# Fitting a nanobody to a DksA C4-type domain-containing protein

How does a binder grip a surface that is both charged and greasy? This mostly helical site on a DksA C4-type domain-containing protein sets tryptophans and leucines beside acidic residues, glutamines and arginines. Covering nonpolar groups generally pays, but polar groups that lose their water need new partners.

The target sequence: MSEPGILLTARALVLHDLAARGFDDAVTVSALEDAVAERQWWLDQWPDGAEHIAGLVAQDMQDRLTDSGVRWPRCTACDDLNDHELRIEPELGPDPHWVCERAGISVSRLGQLT

The starting nanobody, of 124 residues: QVQLVESGGGMVQPGGSLRLSCAASGFTFSNYAMSWVRRAPGKGPEWVSTISSDGSHTSYADSVKGRFTISRDNAKNTLYLQMNSLKPEDTALYYCTATRRFSSELVYLRATYWGQGTQVTVSS

The two are predicted to dock like this:
């Protein structure tokens, strides 16, 4: 897969999971485009980091949404706890998953939230 | 629009000093840990130093301990790196980075926002 394909794949996976939780408005999509563009620049600097891209884009979006007062993605796997967001594991590496730390469970692969 | 703009780079003789600055805008600076990362010619990224969001914790790569001091001014949204006793091996493009987590040695890969870098050249 070429470098442009890696970023397009990461965008598609993250956009799917944003839309799964209702964050598919124009402002959010624009923020995703910015995050993807920044990671394109980053990957051009450090091509050996290609396997980290999808997880990094997801985490970048979590940070950007947190800056706007939004928690994404909210955990729906453990209903008896305070509101919290899922986290990406591994933070760096291939095959990132959404994980609920409180329940100690993997909820889904990135791009497969329901 | 998020921006991190580095300044203060330049040419200096071995043993000299420089002070780098990084002006931040477009995000809540005080919520982010900040790091300096450098890239020497022909090499990959090298973490230099990290400071926690409130400035209470600092850490340094072994290669710069005792010579470099990281600091931040949250009222001015500015990150600093004081570099003393500079050596030719400090020659690099120095990047300002921001991350929400103060994590292990790989924090520079995880950083959410990156500046474009400021060049530091140490030569006689």
């Amino acid at each position: 897969m070429s470098e442009p394909g890696i970023l397009l794949t990461a965008r598609a996976l993250v956009l799917h999971d944003l839309a799964a939780r209702g964050f598919d408005d124009a402002v959010t999509v624009s923020a995703l485009e910015d995050a993807v563009a920044e990671r394109q620049w980053w990957l051009d600097q450090w091509p050996d980091g290609a396997e980290h891209i999808a997880g990094l884009v997801a985490q970048d979006m979590q940070d950007r949404l947190t800056d706007s007062g939004v928690r994404w993605p909210r955990c729906t796997a453990c209903d008896d706890l305070n509101d919290h967001e899922l986290r990406i594991e591994p933070e760096l590496g291939p095959d990132p998953h959404w994980v609920c730390e409180r329940a100690g469970i993997s909820v889904s692969r990135l791009g497969q939230l329901t | 629009q998020v921006q991190l703009v580095e300044s203060g780079g330049g040419m200096v003789q071995p043993g000299g000093s420089l002070r780098l600055s990084c002006a931040a805008s477009g995000f809540t600076f005080s919520n982010y840990a900040m790091s300096w990362v450098r890239r020497a010619p022909g090499k990959g990224p090298e973490w230099v130093s990290t400071i926690s969001s409130d400035g209470s914790h600092t850490s340094y790569a072994d290669s710069v301990k005792g010579r470099f001091t990281i600091s931040r001014d949250n009222a001015k949204n500015t990150l600093y790196l004081q570099m003393n006793s500079l050596k030719p091996e400090d020659t690099a493009l120095y990047y300002c980075t921001a991350t929400r987590r103060f994590s292990s040695e790989l924090v520079y890969l995880r950083a959410t926002y990156w500046g474009q870098g400021t060049q530091v050249t140490v030569s006689s």

All structures and binding effects described here are computed, and none is measured. Residues are numbered sequentially along each chain, without an antibody scheme. Every mutation is in the binder, and each mutant is built on and compared with the baseline, the best design so far.

## 1. Thr112→Asn

What happens when an amide replaces a hydroxyl in CDR3? Predicted affinity is lower. Threonine rests against target Asp60 and Asp63 and hydrogen-bonds to Asp63, whereas asparagine hydrogen-bonds to both. Binder Tyr108 gains a backbone hydrogen bond to target Trp42, but packing against target Thr66 and Arg64 disappears, which may outweigh the gains.

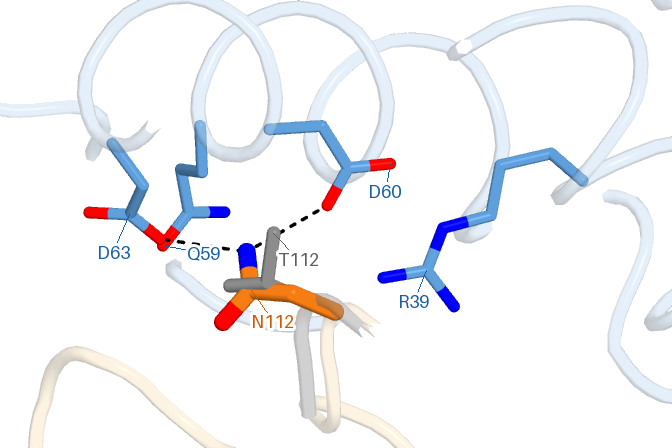
Thr112→Asn, with the old side chain gray, the new one orange, and target Arg39, Gln59, Asp60 and Asp63 blue. Dashes in these pictures mark polar contacts in a single prediction; the discussion ignores those that don't recur across predictions.

## 2. Val107→Leu

Does an extra carbon matter here? Predicted binding is about the same, so valine stays. Leucine reaches target Leu92, where valine has no lasting contact, and binder Arg39 meets target Trp46. Losing binder Leu109's backbone hydrogen bond to target Arg39 and the packing against target Arg64 may cancel these gains.

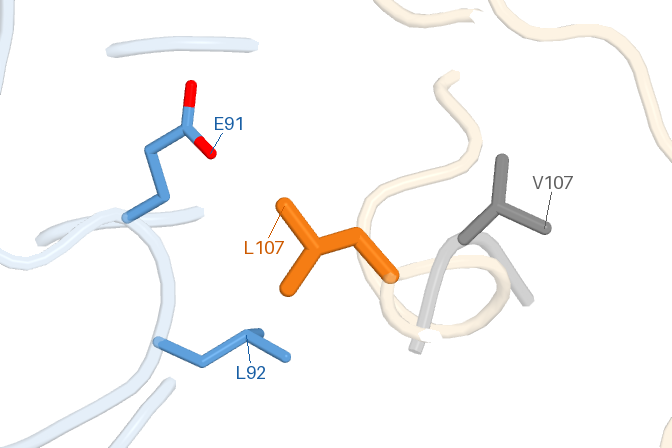
Val107→Leu beside target Glu91 and Leu92.

## 3. Ser103→Tyr

What if a small side chain becomes a large aromatic one? The mutant comes out far behind in the prediction. Serine has no steady partner in the baseline, and with tyrosine the nanobody cannot be reliably placed. The ring may crowd the site or reshape the loop.

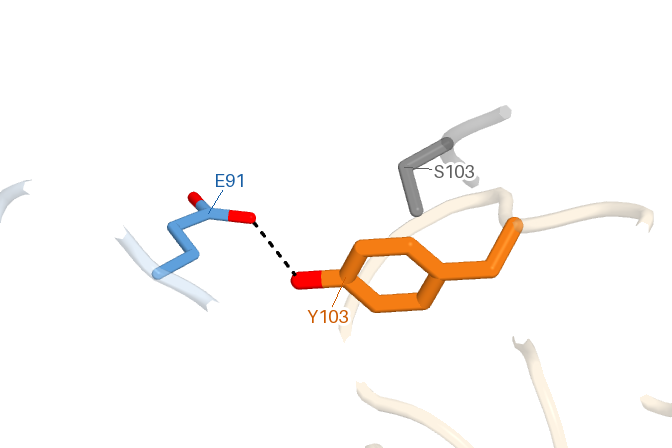
Ser103→Tyr beside target Glu91.

## 4. Tyr32→Ser/Tyr108→Phe/Arg110→Lys

How does trimming these three side chains play out? Predicted binding is much weaker, with no dependable model of the complex. In the baseline, binder Tyr32 hydrogen-bonds to target Asp67, while binder Arg110 hydrogen-bonds to target Gln59 and pairs with target Asp63. Binder Tyr108 has no steady contact. The replacements may lack the necessary reach or geometry, but their effects cannot be separated.

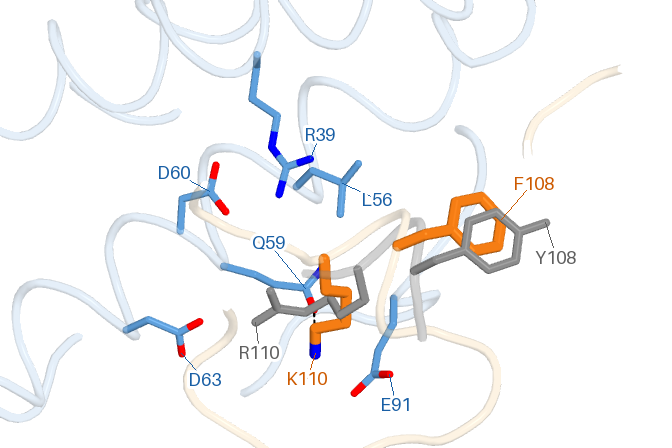
Arg110→Lys/Tyr108→Phe with target Arg39, Leu56, Gln59, Asp60, Asp63 and Glu91.

## 5. Leu109→Val

What does a shorter hydrophobic side chain do? The modelled interface deteriorates. Valine keeps leucine's backbone hydrogen bond to target Arg39 and its packing against target Trp42 and Leu92, and even adds target Leu56. These contacts do not explain the decline.

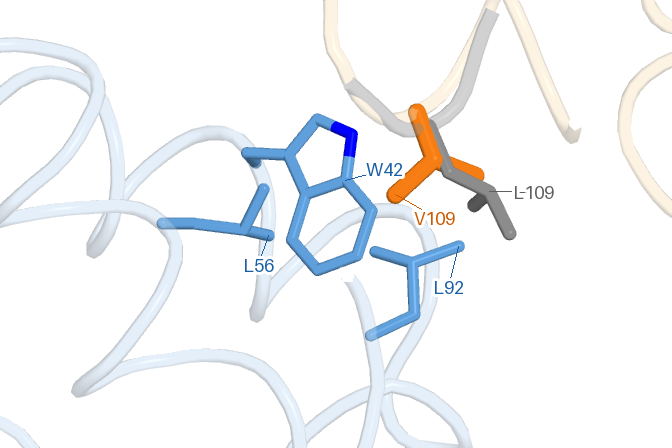
Leu109→Val among target Trp42, Leu56 and Leu92.

## 6. Thr112→His

Would histidine suit position 112? Predicted affinity is far lower, and the binding arrangement becomes uncertain. Threonine fits against target Asp60 and Asp63. Histidine can also donate a hydrogen bond, but its ring may be too bulky for that space.

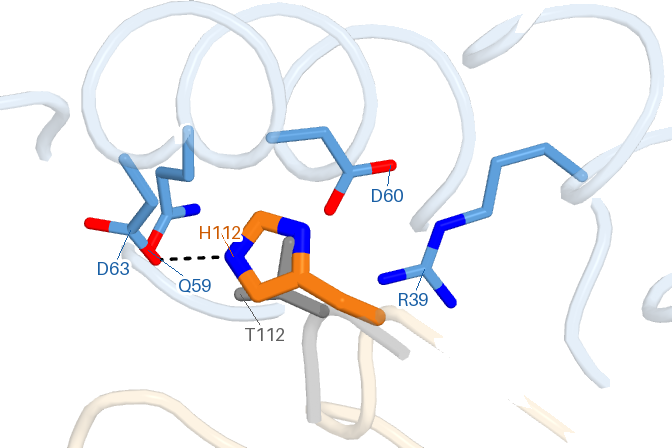
Thr112→His with target Arg39, Gln59, Asp60 and Asp63.

## 7. Leu106→Thr/Tyr108→Leu/Thr112→Tyr

What comes of shuffling these residues within CDR3? The modelled interface deteriorates sharply, leaving no trustworthy placement. Beforehand, binder Leu106 touches target Leu92, Thr112 engages the target aspartates, and Tyr108 lacks a regular partner. Crowding at 112 would agree with the histidine result, although the other mutations may contribute.

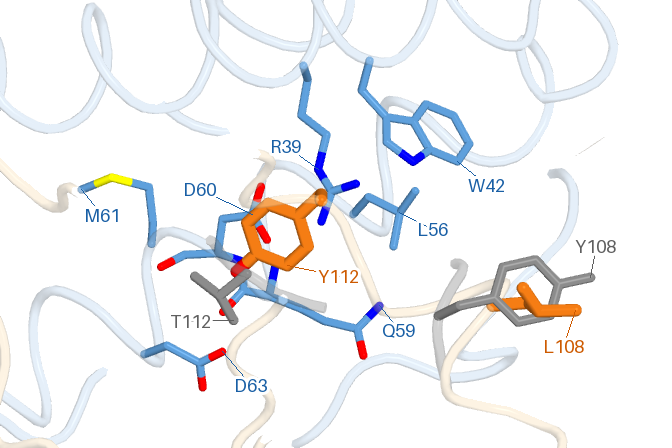
Thr112→Tyr/Tyr108→Leu laid onto the baseline pose, with target residues including Arg39, Trp42, Asp60 and Asp63.

## 8. Arg100→Asn/Arg101→Leu/Leu106→Ile

How does a less positive loop fare? It falls far behind in the prediction, and no convincing complex emerges. In the baseline, binder Arg100 forms a salt bridge with target Asp67, Arg101 has no persistent contact, and Leu106 meets target Leu92. Removing positive charge near an acidic surface is a plausible cost, though no single mutation can be blamed.

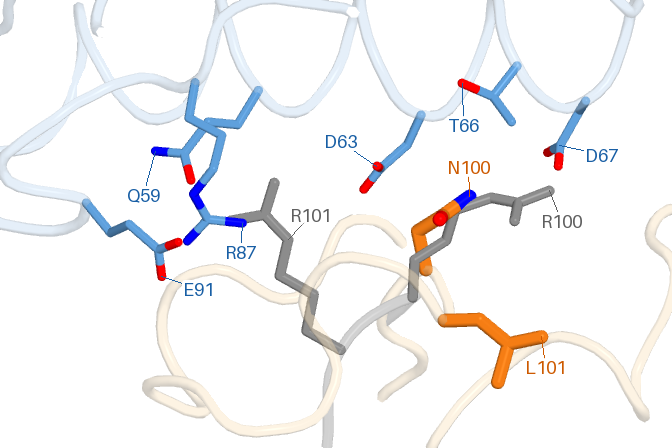
Arg100→Asn/Arg101→Leu with target Gln59, Asp63, Thr66, Asp67, Arg87 and Glu91.

## 9. Leu106→Arg

And what of a more positive loop? Predicted binding is stronger, and this mutant becomes the baseline. Arginine lies against target Leu92, as leucine does. Binder Arg39 gains contact with target Trp46, while some packing against target Thr66 and Asp60 goes. General attraction to the acidic site might help in this version of the loop, but Arg106 shows no salt bridge.

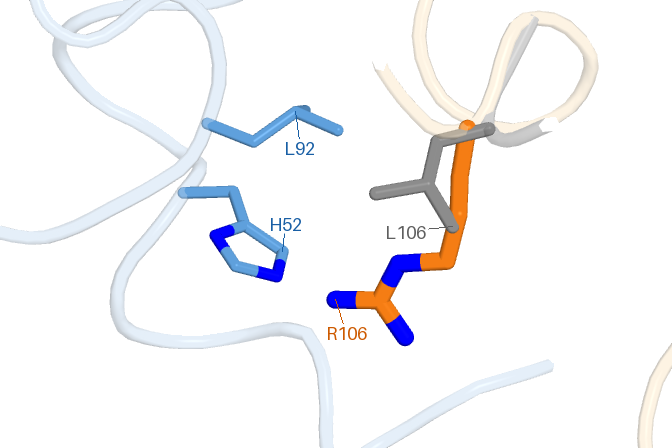
Leu106→Arg beside target His52 and Leu92.

## 10. Arg106→Trp

How does an indole ring compare at the same position? Predicted affinity is lower, so arginine stays. Both side chains touch target Leu92, and the contacts leave the difference unexplained. A larger hydrophobic surface carries no automatic reward.

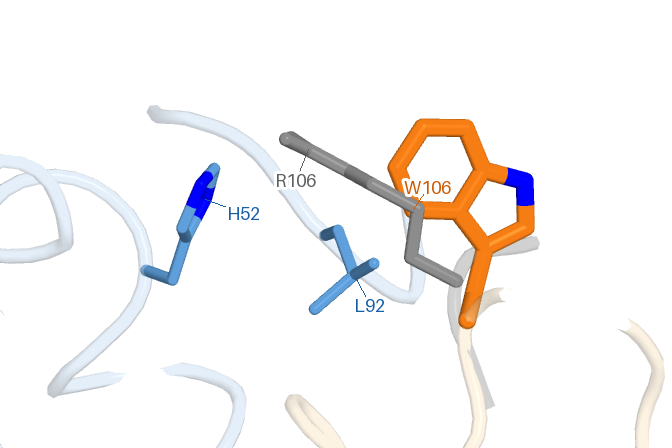
Arg106→Trp beside target His52 and Leu92.

## 11. Val107→Leu/Tyr108→Phe/Thr112→Asn

What do these three familiar mutations do together? Predicted affinity is far higher, and all three enter the baseline. Unlike valine, Leu107 reaches target Leu92. Asn112 keeps threonine's contacts with target Asp63 and adds a hydrogen bond to target Asp60, a natural pairing of amide and carboxylate. Position 108 still has no steady partner.

Nearby contacts rearrange. Binder Arg110 gains a backbone hydrogen bond to target Arg39 and packing against target Leu56. Binder Arg101 trades its links to target Thr66 and Glu85 for a hydrogen bond to Gln62, and binder Ser103 releases target Glu91.

Alone in the starting design, Leu107 is neutral and Asn112 unfavorable. The gain may therefore reflect cooperation, Phe108 or the presence of Arg106.

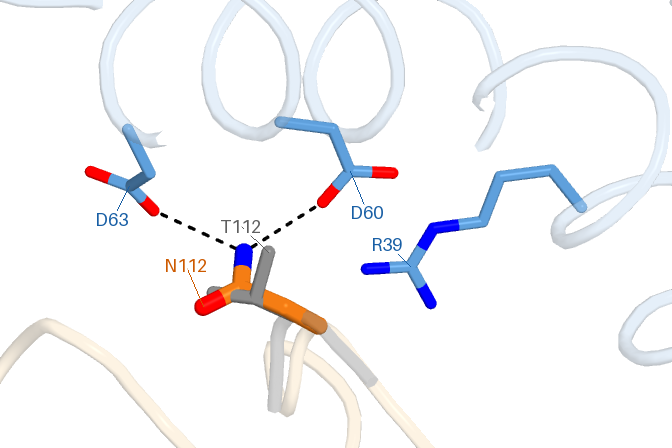
Thr112→Asn with target Arg39, Asp60 and Asp63.

## 12. Tyr113→Ala

What follows from cutting this ring back to a methyl group? Predicted binding is far weaker, and the complex is no longer well defined. Tyrosine only grazes target Arg64, which hardly explains so large an effect. It may instead support the shape of CDR3.

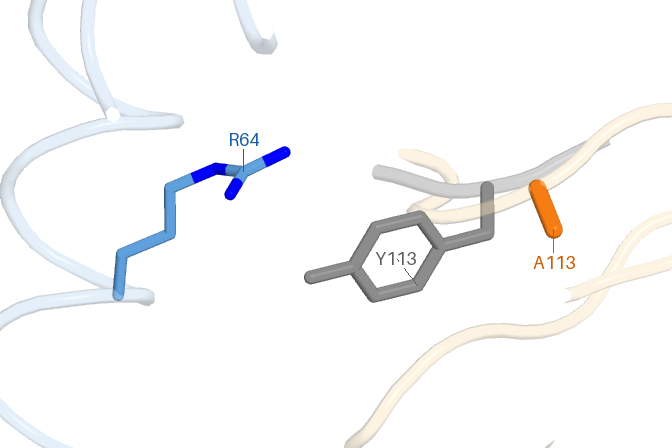
Tyr113→Ala beside target Arg64.

## 13. Arg101→Ser

Can serine stand in for this arginine? The modelled interface deteriorates greatly. In the current baseline, binder Arg101 lies along target Gln59 and Asp63, hydrogen-bonds to Gln62 and forms a salt bridge with Asp63. Short, neutral serine keeps none of this. Binder Arg110 picks up a salt bridge to target Asp63, apparently without making up the loss.

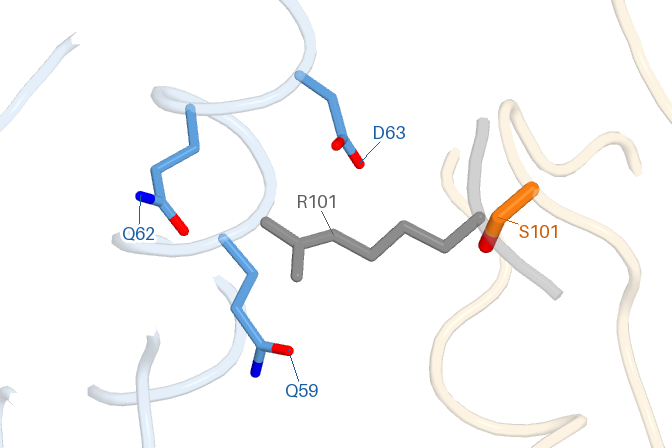
Arg101→Ser with target Gln59, Gln62 and Asp63.

## 14. Arg100→His

What about histidine one position earlier? Predicted affinity is much lower. Histidine preserves packing against target Asp63 and adds target Thr66, but the salt bridge to target Asp67 becomes a hydrogen bond. Since histidine is mostly neutral, the result suggests that charge matters here.

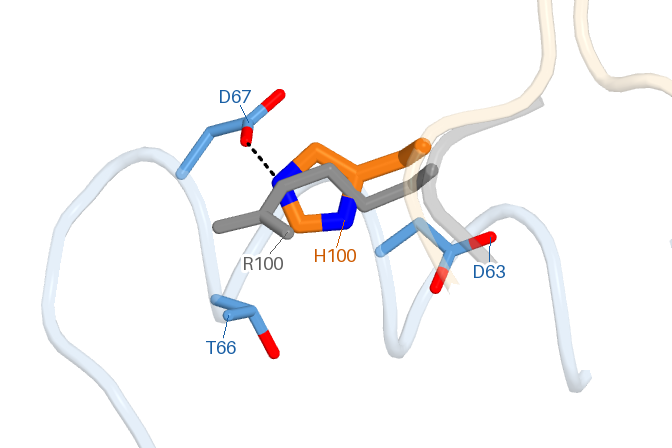
Arg100→His with target Asp63, Thr66 and Asp67.

## 15. Tyr32→Lys/Leu109→Met/Arg110→Asn

What if a positive charge moves from CDR3 to CDR1, and methionine takes position 109? The mutant lands far behind in the prediction, without a reliable binding geometry. The baseline uses Tyr32 against target Asp67, Leu109 against target Trp42 and Leu92, and Arg110 against target Leu56, Gln59 and Glu91. Disturbing any of these could contribute.

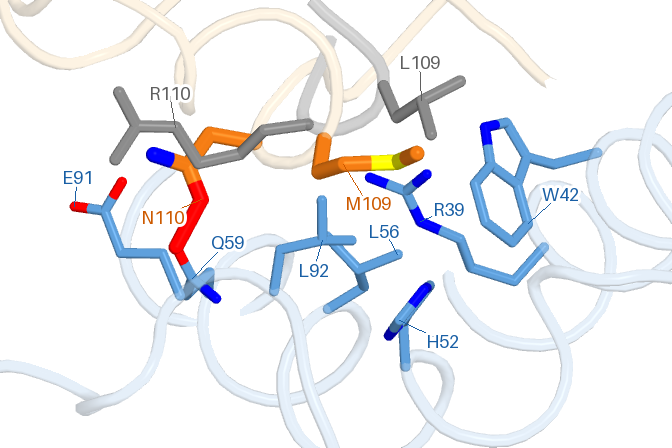
Arg110→Asn/Leu109→Met with target residues including Arg39, Trp42, Leu56, Gln59, Glu91 and Leu92.

## 16. Tyr113→Trp

Does a larger aromatic residue suit position 113? Predicted binding is much weaker, and the nanobody's placement is uncertain. Tyrosine's faint contact with target Arg64 again explains little. Together, alanine and tryptophan suggest a need for tyrosine's particular shape, perhaps within the binder itself.

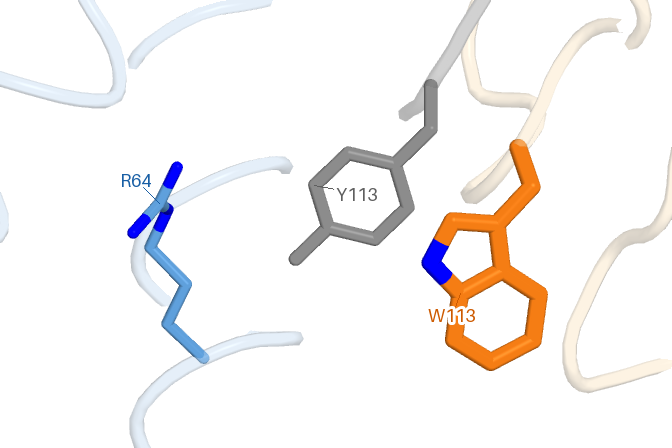
Tyr113→Trp beside target Arg64.

## 17. Arg101→Leu

How does a nonpolar side chain do at 101? Predicted affinity is far lower. Leucine gives up arginine's contacts with target Gln59, Gln62 and Asp63. Binder Arg110 again pairs with target Asp63, but binder Arg100 and Asn112 stop packing against it, and Asn112 loses its hydrogen bond to target Asp60. As with serine, the missing charge and reach are the likely cause.

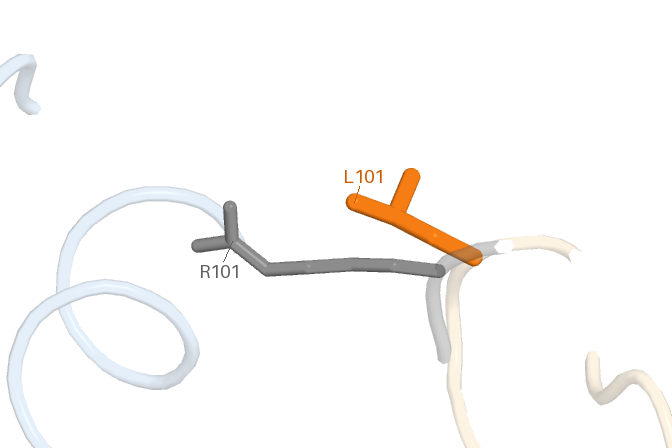
Arg101→Leu with the old binder laid onto the new pose and no target residue close enough to draw.

## 18. Arg106→Leu

What happens if leucine returns to 106? The mutant comes out ahead in the prediction and becomes the baseline. Arginine now only brushes target Glu91 and Leu92, and leucine makes no lasting contact. Binder Arg101 gains packing against target Gln62 and recovers its hydrogen bond to Thr66 and salt bridge to Glu85. These may outweigh binder Leu109's lost contacts with target Arg39 and Leu92. The preference at 106 has reversed, apparently because the surrounding loop has changed.

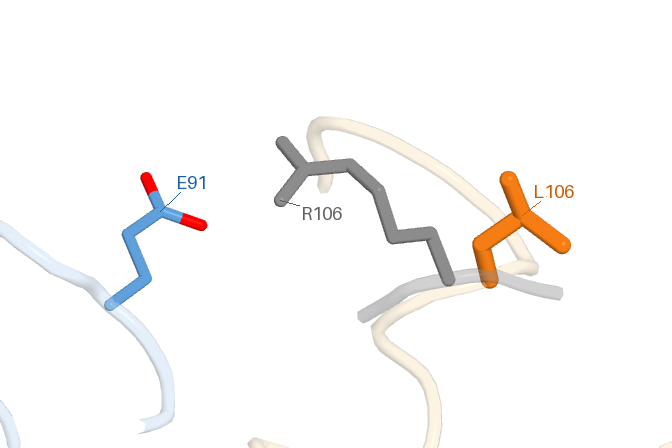
Arg106→Leu beside target Glu91.

## What does this target want from a binder?

The best design overall: QVQLVESGGGMVQPGGSLRLSCAASGFTFSNYAMSWVRRAPGKGPEWVSTISSDGSHTSYADSVKGRFTISRDNAKNTLYLQMNSLKPEDTALYYCTATRRFSSELLFLRANYWGQGTQVTVSS

It differs from the start by Val107→Leu/Tyr108→Phe/Thr112→Asn. Its predicted binding is far stronger, and its interface is modelled with confidence.

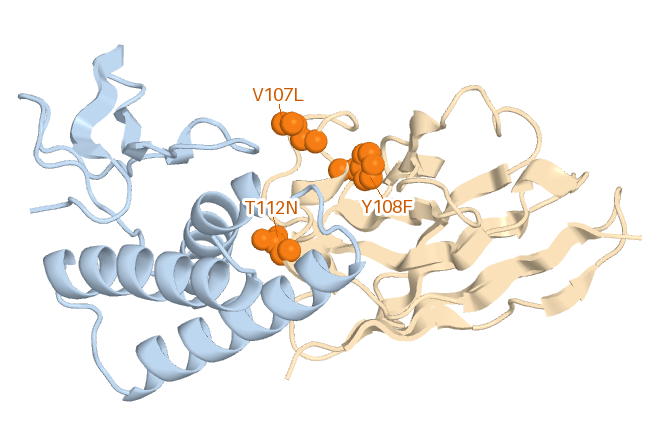
The final complex, with the target pale blue, the binder pale orange and side chains that differ from the start as orange spheres.

The predictions favor long, positive side chains facing the target's acids. Binder Arg100 pairs with target Asp67, and binder Arg101 with target Asp63 and Glu85, and single replacements at either position are very costly. Binder Arg110 bridges to target Asp63 and Glu91, and binder Tyr32 hydrogen-bonds to target Asp67, though neither is mutated alone.

On the nonpolar side, binder Leu109, preferred over valine, covers target Trp42 and Trp46. The binder's framework residues Pro45, Tyr95 and Trp114, never varied here, also lie against the target's tryptophans, while the CDR3 backbone hydrogen-bonds to target Arg39. Binder Leu107, Phe108 and Asn112 are favored as a set, placing a hydrophobic chain against target Leu92 and a compact amide by target Asp60 and Asp63. With that set present, leucine is preferred to arginine at 106.

The predictions discourage rings at binder position 112, tyrosine in place of Ser103, which finally hydrogen-bonds to target Glu91, and tryptophan at 106. They also favor keeping binder Tyr113, however little of the target it touches.